Recognizing this site on a Petrotogaceae protein, the transcription regulator PadR N-terminal domain-containing protein, posed a problem of mixed chemistry. Aromatic rings, a proline-rich loop and positively charged side chains lay close together, and a binder had to cover the nonpolar surface while compensating any polar groups it took out of water.

The target sequence was: MSAYQRGRGQGWRGKGRFLANFILLIIAENPTYGYEIANNLDELGVETIEGIGQMGRIYRILSDLEGSGYITSNWDTSKSPPVKVYTITPLGLEYLRNALEGIKMESKVLDTFIDKCEKILNKKE

The starting design, an 86-residue minibinder, was: SLKEKIMELTKFLIKFVKSLYKKATNPQLKKELKFGIKLLKIYKKQGAGAVEVIEIILITLVALEKYDQDLADEFVKELTKQIKKM

The predicted pose of the binder on its target:
């Protein structure tokens, strides 16, 4: 009976926020296009892009970020063939600032787990 | 060859996206489909690679999902059929 919550647009925000933050970061570094974003996510170890399904997720996130006003897109017709270029907005930079603070807190939680786990496993030696 | 398969897919997409354009009722969706057809015609003429064609497929699918899920389902179904034939 919880399909109502999982089927709404909030689903990607709860599970895909991590990916969306990295996509926004990549765009903030330089205006770029969708398949270059995919390559950067793979190189960062955030997401391995193995097929159309995972690429589709990237383009859905891009559409949602643009709809929220965090990025804009334009076709760069100076290229042959043309490519769609994404650019971060001031609102997107503000969102990224807030996301940074959340990621810092999550990182501390992970560090705590690692420290406690290592102390336990090293005692068993 | 891969180049021949990409060209065949491009030609199929031009015809198929035109049919979706005729069925679409949302003005923004029609605008995006029309622009996608224009790009596919450029790709046909210039011999675009797999990356460019896959990008148009994904942008088209996302637009369909946003505005008309029934057409999105049709797109996936017919595209899958076409790929299996190739």

All structures and binding effects described here were predicted by computation, and none was measured in a laboratory. Each variant was made from, and compared with, the best design so far.

The first trial put isoleucine in place of Leu39, which lay in the binder's second helix against the target's Trp75 and Pro82. The substitution was predicted to stabilize the complex greatly and was carried forward. Isoleucine kept both partners, while the binder's Tyr43, Gln46 and Ala48 gained packing against the target's Pro82, Ser80 and Pro81, respectively. Branching nearer the backbone may have let this whole region settle more closely.

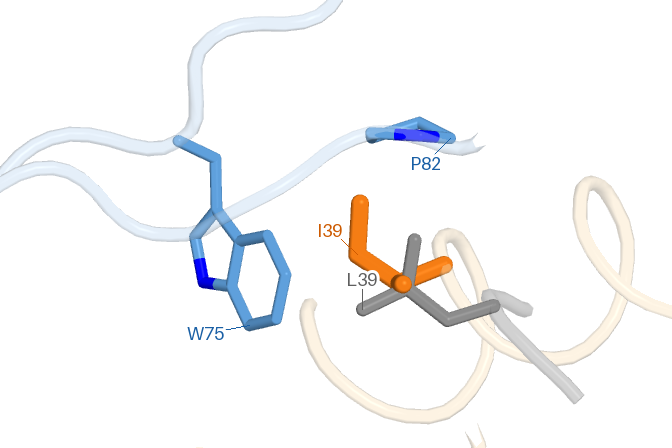
Isoleucine (orange) in place of the binder's Leu39 (gray), with the target's Trp75 and Pro82 (blue). In every panel, a dashed line is a polar contact in that particular model; a bond that most other predictions lack is treated as absent in the text.

The second trial placed tyrosine at Glu65, a residue of the binder's third helix that formed a salt bridge with the target's Arg60. This was predicted to be harmful. Tyrosine found no lasting partner, so a charge pair was apparently surrendered with nothing in return.

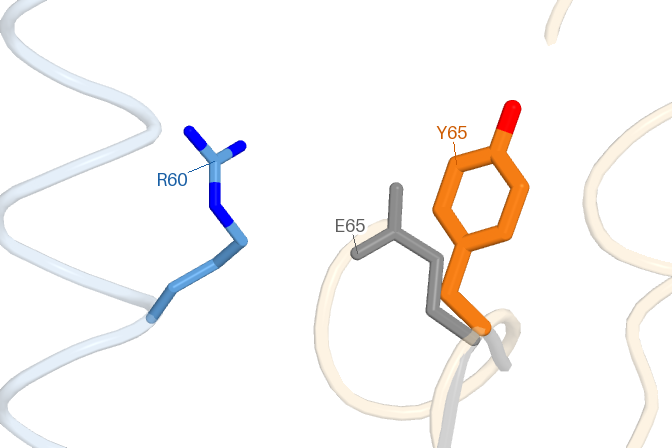
Tyrosine in place of Glu65, with the target's Arg60.

Next came lysine in place of the binder's Glu55, a third-helix residue that both hydrogen-bonded to the target's Tyr59 and rested against it. Strong destabilization was predicted, and the binder could no longer be placed reliably. Lysine reversed the charge and could not accept a hydrogen bond, either of which might have mattered.

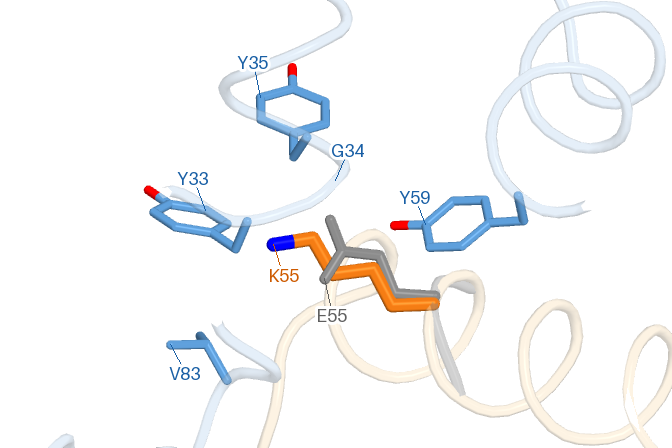
Lysine in place of Glu55, laid onto the earlier design's pose, with the target's Tyr33, Gly34, Tyr35, Tyr59 and Val83.

Ile56, in the same binder helix, leaned on the target's Trp75. Aspartate in its place was predicted to be very harmful. It made no persistent contact, and the binder's Gln46 lost its packing against the target's Ser80. A small, strongly hydrated carboxylate was probably a poor replacement for hydrocarbon beside an indole ring.

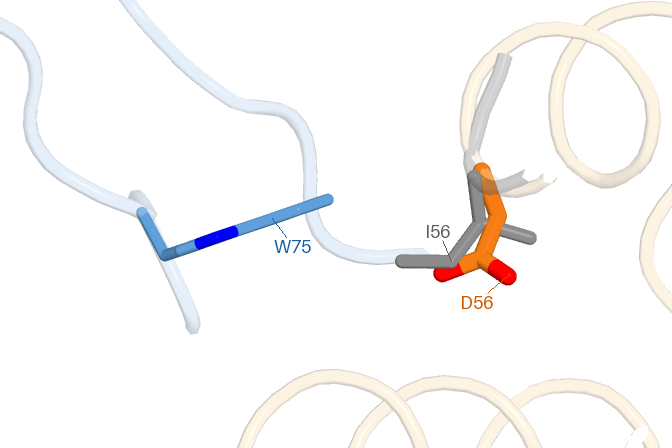
Aspartate in place of Ile56, with the target's Trp75.

The fifth trial introduced arginine in place of the binder's Val62, which met the target's Tyr59 and Arg60 from the third helix. The complex was predicted to be greatly destabilized, and no dependable arrangement emerged. A long, positive side chain may have crowded this spot and repelled Arg60.

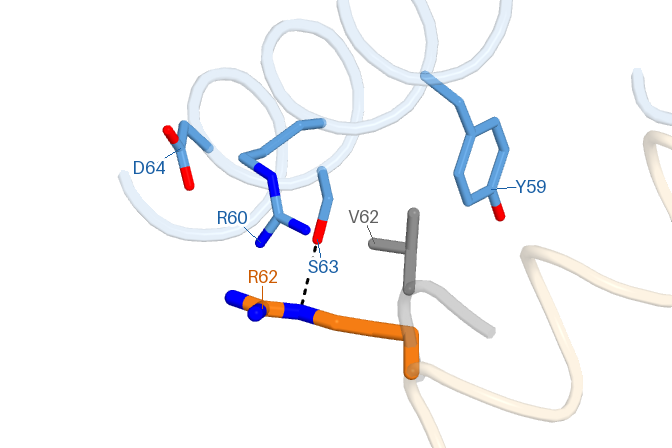
Arginine in place of Val62, with the target's Tyr59, Arg60, Ser63 and Asp64.

Methionine was then tried in place of the binder's Ile39, which touched the target's Trp75 and Pro82. The substitution was predicted to be harmful. Methionine reached the same residues, although packing between the binder's Gln46 and the target's Ser80 disappeared. Since leucine, isoleucine and methionine shared these partners, the preference seemed to concern shape, favoring the more constrained, beta-branched chain.

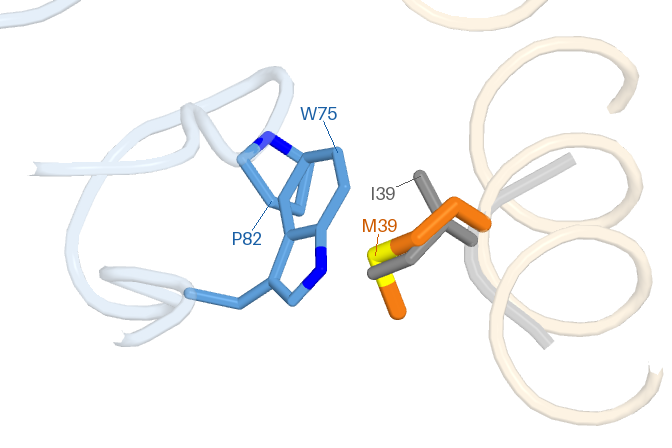
Methionine in place of Ile39, with the target's Trp75 and Pro82.

The seventh trial put tyrosine in place of Ala48, a binder loop residue resting on the target's Pro81. This was predicted to destabilize the complex. Tyrosine hydrogen-bonded to the target's Ser80 and covered Ser80, Pro81 and Pro82, and the binder's Glu32 gained a salt bridge with the target's Lys84. However, the binder's Tyr43 lost Pro81, and its Gln46 lost Ser80. The large ring seemingly displaced interactions worth more than those it added.

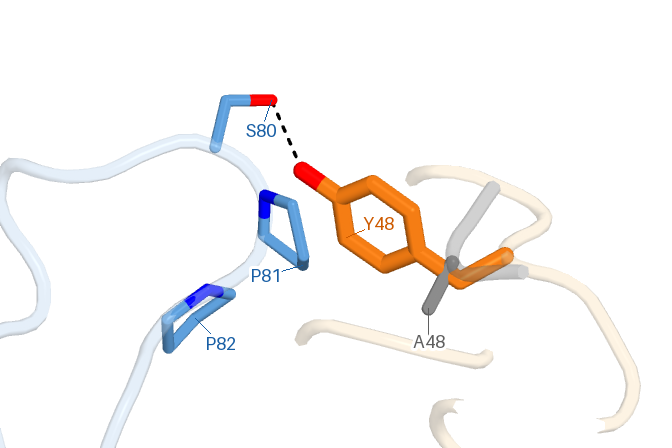
Tyrosine in place of Ala48, with the target's Ser80, Pro81 and Pro82.

Leucine followed in place of the binder's Glu55, the hydrogen-bonding partner of the target's Tyr59. It was predicted to be very harmful, leaving the binder's placement uncertain. With a neutral side chain faring poorly as lysine had, loss of the carboxylate offered a likelier explanation than charge reversal alone.

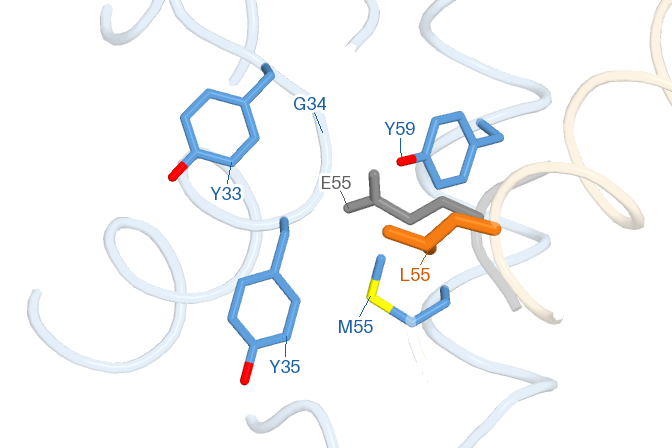
Leucine in place of Glu55, with the target's Tyr33, Gly34, Tyr35, Met55 and Tyr59.

In the ninth trial, glutamine stood in place of the binder's Glu65, which paired with the target's Arg60. The predicted effect was destabilizing. Glutamine, similar in size but uncharged, only grazed the arginine. Together with the tyrosine result, this suggested that negative charge was the useful property here.

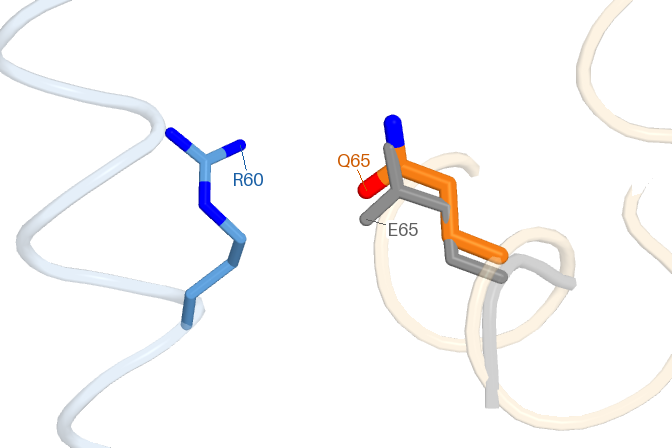
Glutamine in place of Glu65, with the target's Arg60.

Tyr43, in the binder's second helix, lay against the target's Pro81 and Pro82 and hydrogen-bonded to the latter's backbone. Arginine in its place was predicted to destabilize the complex severely. The hydrogen bond survived, but packing on both prolines vanished, as did contact between the binder's Ala48 and the target's Pro81. Aromatic faces associate well with proline rings, and that fit was probably what tyrosine chiefly supplied.

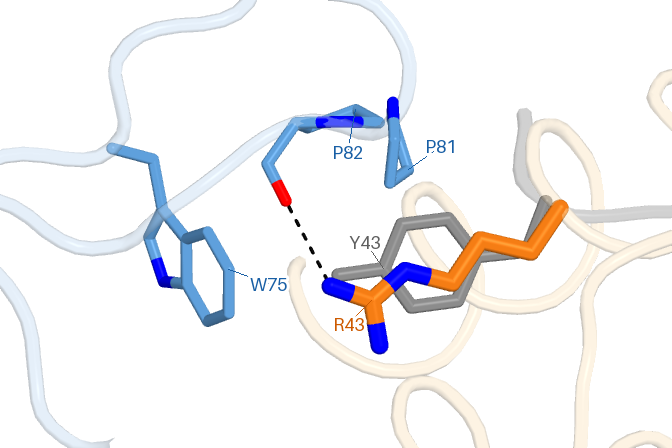
Arginine in place of Tyr43, with the target's Trp75, Pro81 and Pro82.

The eleventh trial put proline in place of the binder's Ile59, which reached the target's Tyr59, Trp75 and Lys84 from the third helix. Great harm was predicted. Proline retained only Tyr59, while the binder's Gln46 and Glu55 lost packing against the target's Ser80 and Tyr59, respectively. Its shorter reach and its tendency to distort a helix may both have contributed.

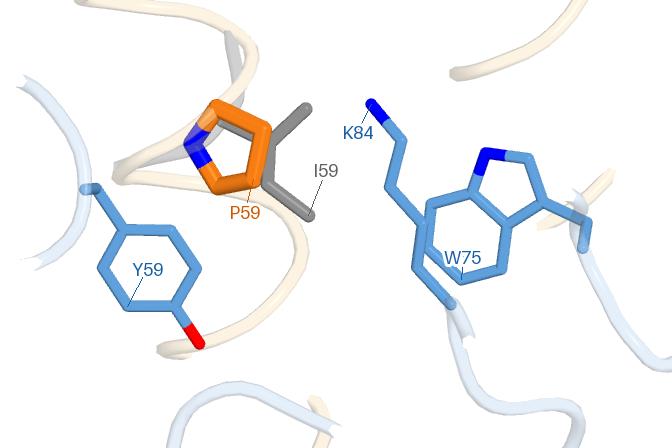
Proline in place of Ile59, with the target's Tyr59, Trp75 and Lys84.

Gln46, in the binder's second helix, touched and hydrogen-bonded to the target's Ser80. Methionine in its place was predicted to be harmless but no improvement, so glutamine stayed. Methionine settled against the target's Pro81, which the binder's Ala48 ceased to touch. The gains and losses may have roughly cancelled.

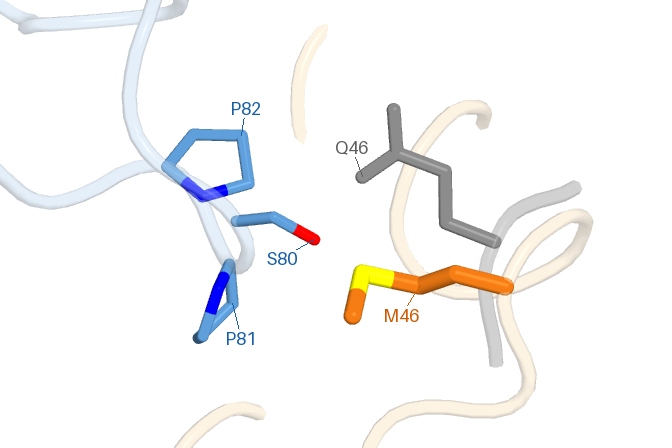
Methionine in place of Gln46, with the target's Ser80, Pro81 and Pro82.

Phenylalanine was also tried in place of the binder's Gln46, the neighbor of the target's Ser80. This substitution was predicted to be harmful. The ring held no consistent contact, so, unlike methionine, it perhaps offered nothing to offset the lost interaction.

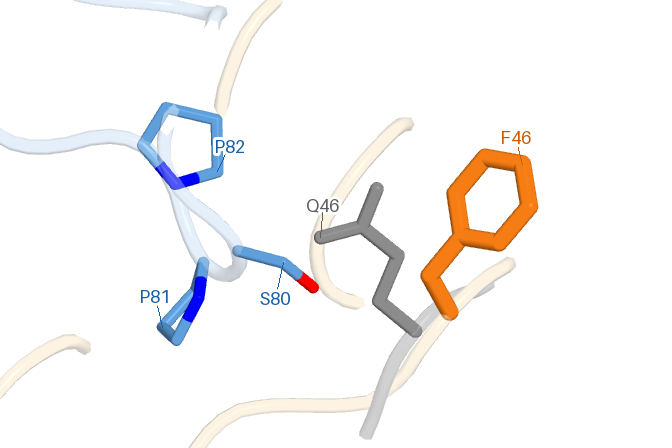
Phenylalanine in place of Gln46, with the target's Ser80, Pro81 and Pro82.

The fourteenth trial put alanine in place of Lys66, in the binder's third helix, which only brushed the target's Ser63. The complex was predicted to be destabilized. Alanine had no stable partner, and the binder's Gln46 lost packing against the target's Ser80. Lysine's faint contact did not readily explain the result.

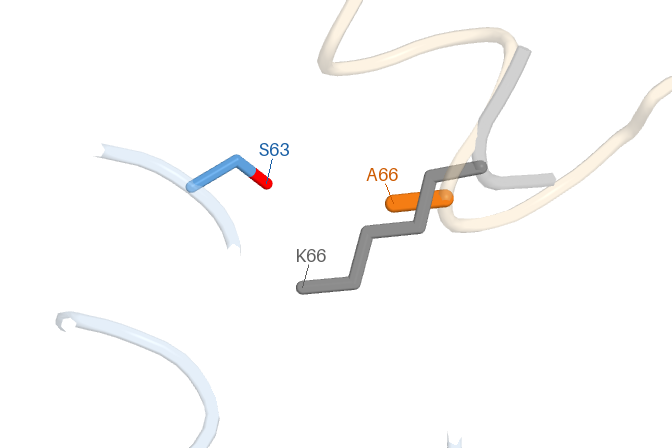
Alanine in place of Lys66, with the target's Ser63.

Aspartate was next placed at the binder's Glu55, which lay against and hydrogen-bonded to the target's Tyr59. The substitution was predicted to be helpful and was kept. Aspartate preserved both interactions and added a hydrogen bond to the backbone of the target's Tyr35. The binder's Val51 and Ile54 also gained contact with the target's Tyr33 and Tyr35, respectively. Retaining the carboxylate that lysine and leucine lacked, on a shorter stem, probably allowed a closer approach.

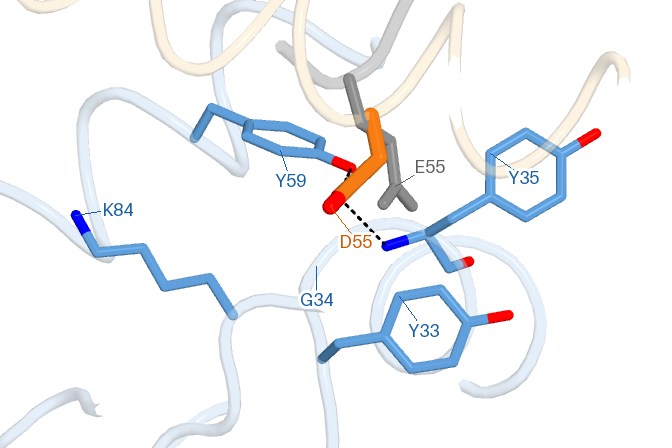
Aspartate in place of Glu55, with the target's Tyr33, Gly34, Tyr35, Tyr59 and Lys84.

Leu58, within the binder's third helix, nestled against the target's Ile52, Met55 and Tyr59. Proline in its place was predicted to be very harmful, and the modelling gave no trustworthy binding geometry. Removing a large nonpolar side chain and a helical backbone hydrogen bond together was the likely cause.

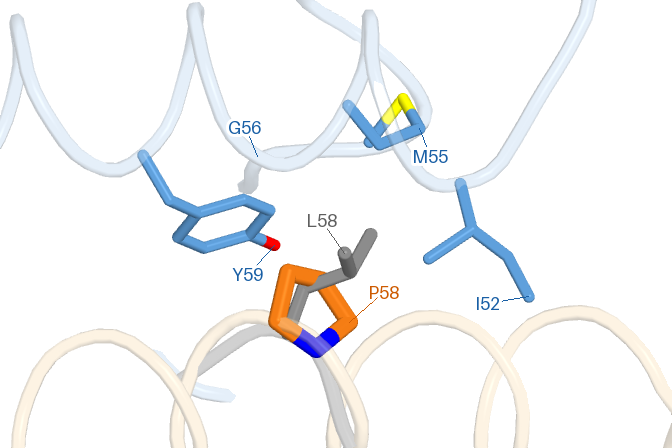
Proline in place of Leu58, with the target's Ile52, Met55, Gly56 and Tyr59.

The seventeenth trial put proline in place of the binder's Val51, a third-helix residue touching the target's Tyr33 and Tyr35. This was predicted to stabilize the complex and was carried forward. Proline touched only Tyr35, so contacts alone did not explain the gain. Unlike binder positions 58 and 59, this one lay near the start of the helix, where proline is well tolerated and may have steadied the backbone.

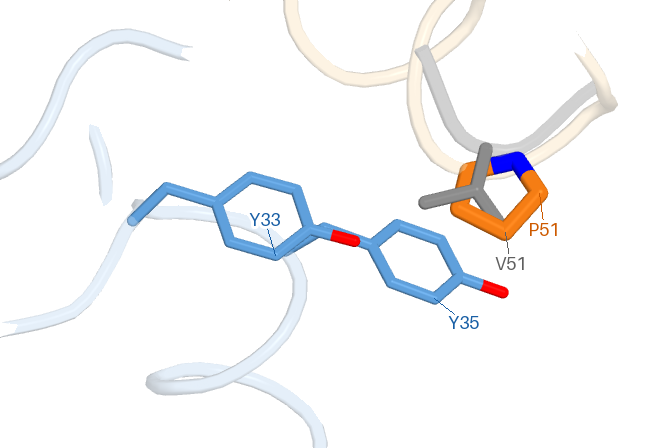
Proline in place of Val51, with the target's Tyr33 and Tyr35.

Tyrosine was then tried in place of the binder's Gln46, which still hydrogen-bonded to the target's Ser80. The change was predicted to be harmless, without benefit, and was not adopted. Tyrosine made no enduring contact, suggesting that the hydrogen bond was dispensable here. The contacts did not explain why phenylalanine had fared worse, though it had been tested in an earlier design.

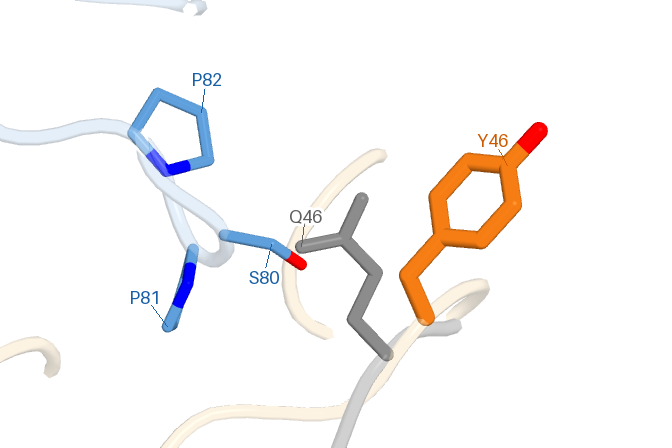
Tyrosine in place of Gln46, with the target's Ser80, Pro81 and Pro82.

The best design overall carried isoleucine in place of Leu39, proline in place of Val51 and aspartate in place of Glu55. Its interface was modelled with confidence, and its complex was predicted to be far more stable than the starting one.

Its sequence was: SLKEKIMELTKFLIKFVKSLYKKATNPQLKKELKFGIKILKIYKKQGAGAPEVIDIILITLVALEKYDQDLADEFVKELTKQIKKM

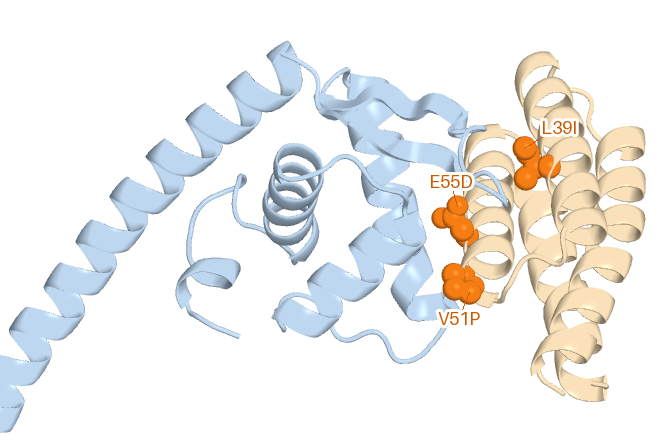
The whole final complex, with the target pale blue, the binder pale orange and the side chains that differ from the start as orange spheres.

The predictions favored a binder with a closely fitted nonpolar face: beta-branched Ile39, together with Ile56 and Ile59, against the target's Trp75, and Leu58, Ile59 and Val62 around the target's Tyr59. At the target's Pro81 and Pro82, they preferred an aromatic ring at binder position 43 and a small residue at 48. They also favored two binder carboxylates, a short one at 55 for the target's Tyr59 and Tyr35 backbone and another at 65 for its Arg60, along with proline at binder position 51 and lysine at 66. Position 46 was comparatively tolerant, though not of phenylalanine. The changes to avoid, by these predictions, were charges within the nonpolar face, loss of either carboxylate, proline deep in the third helix, and added bulk that displaced existing contacts.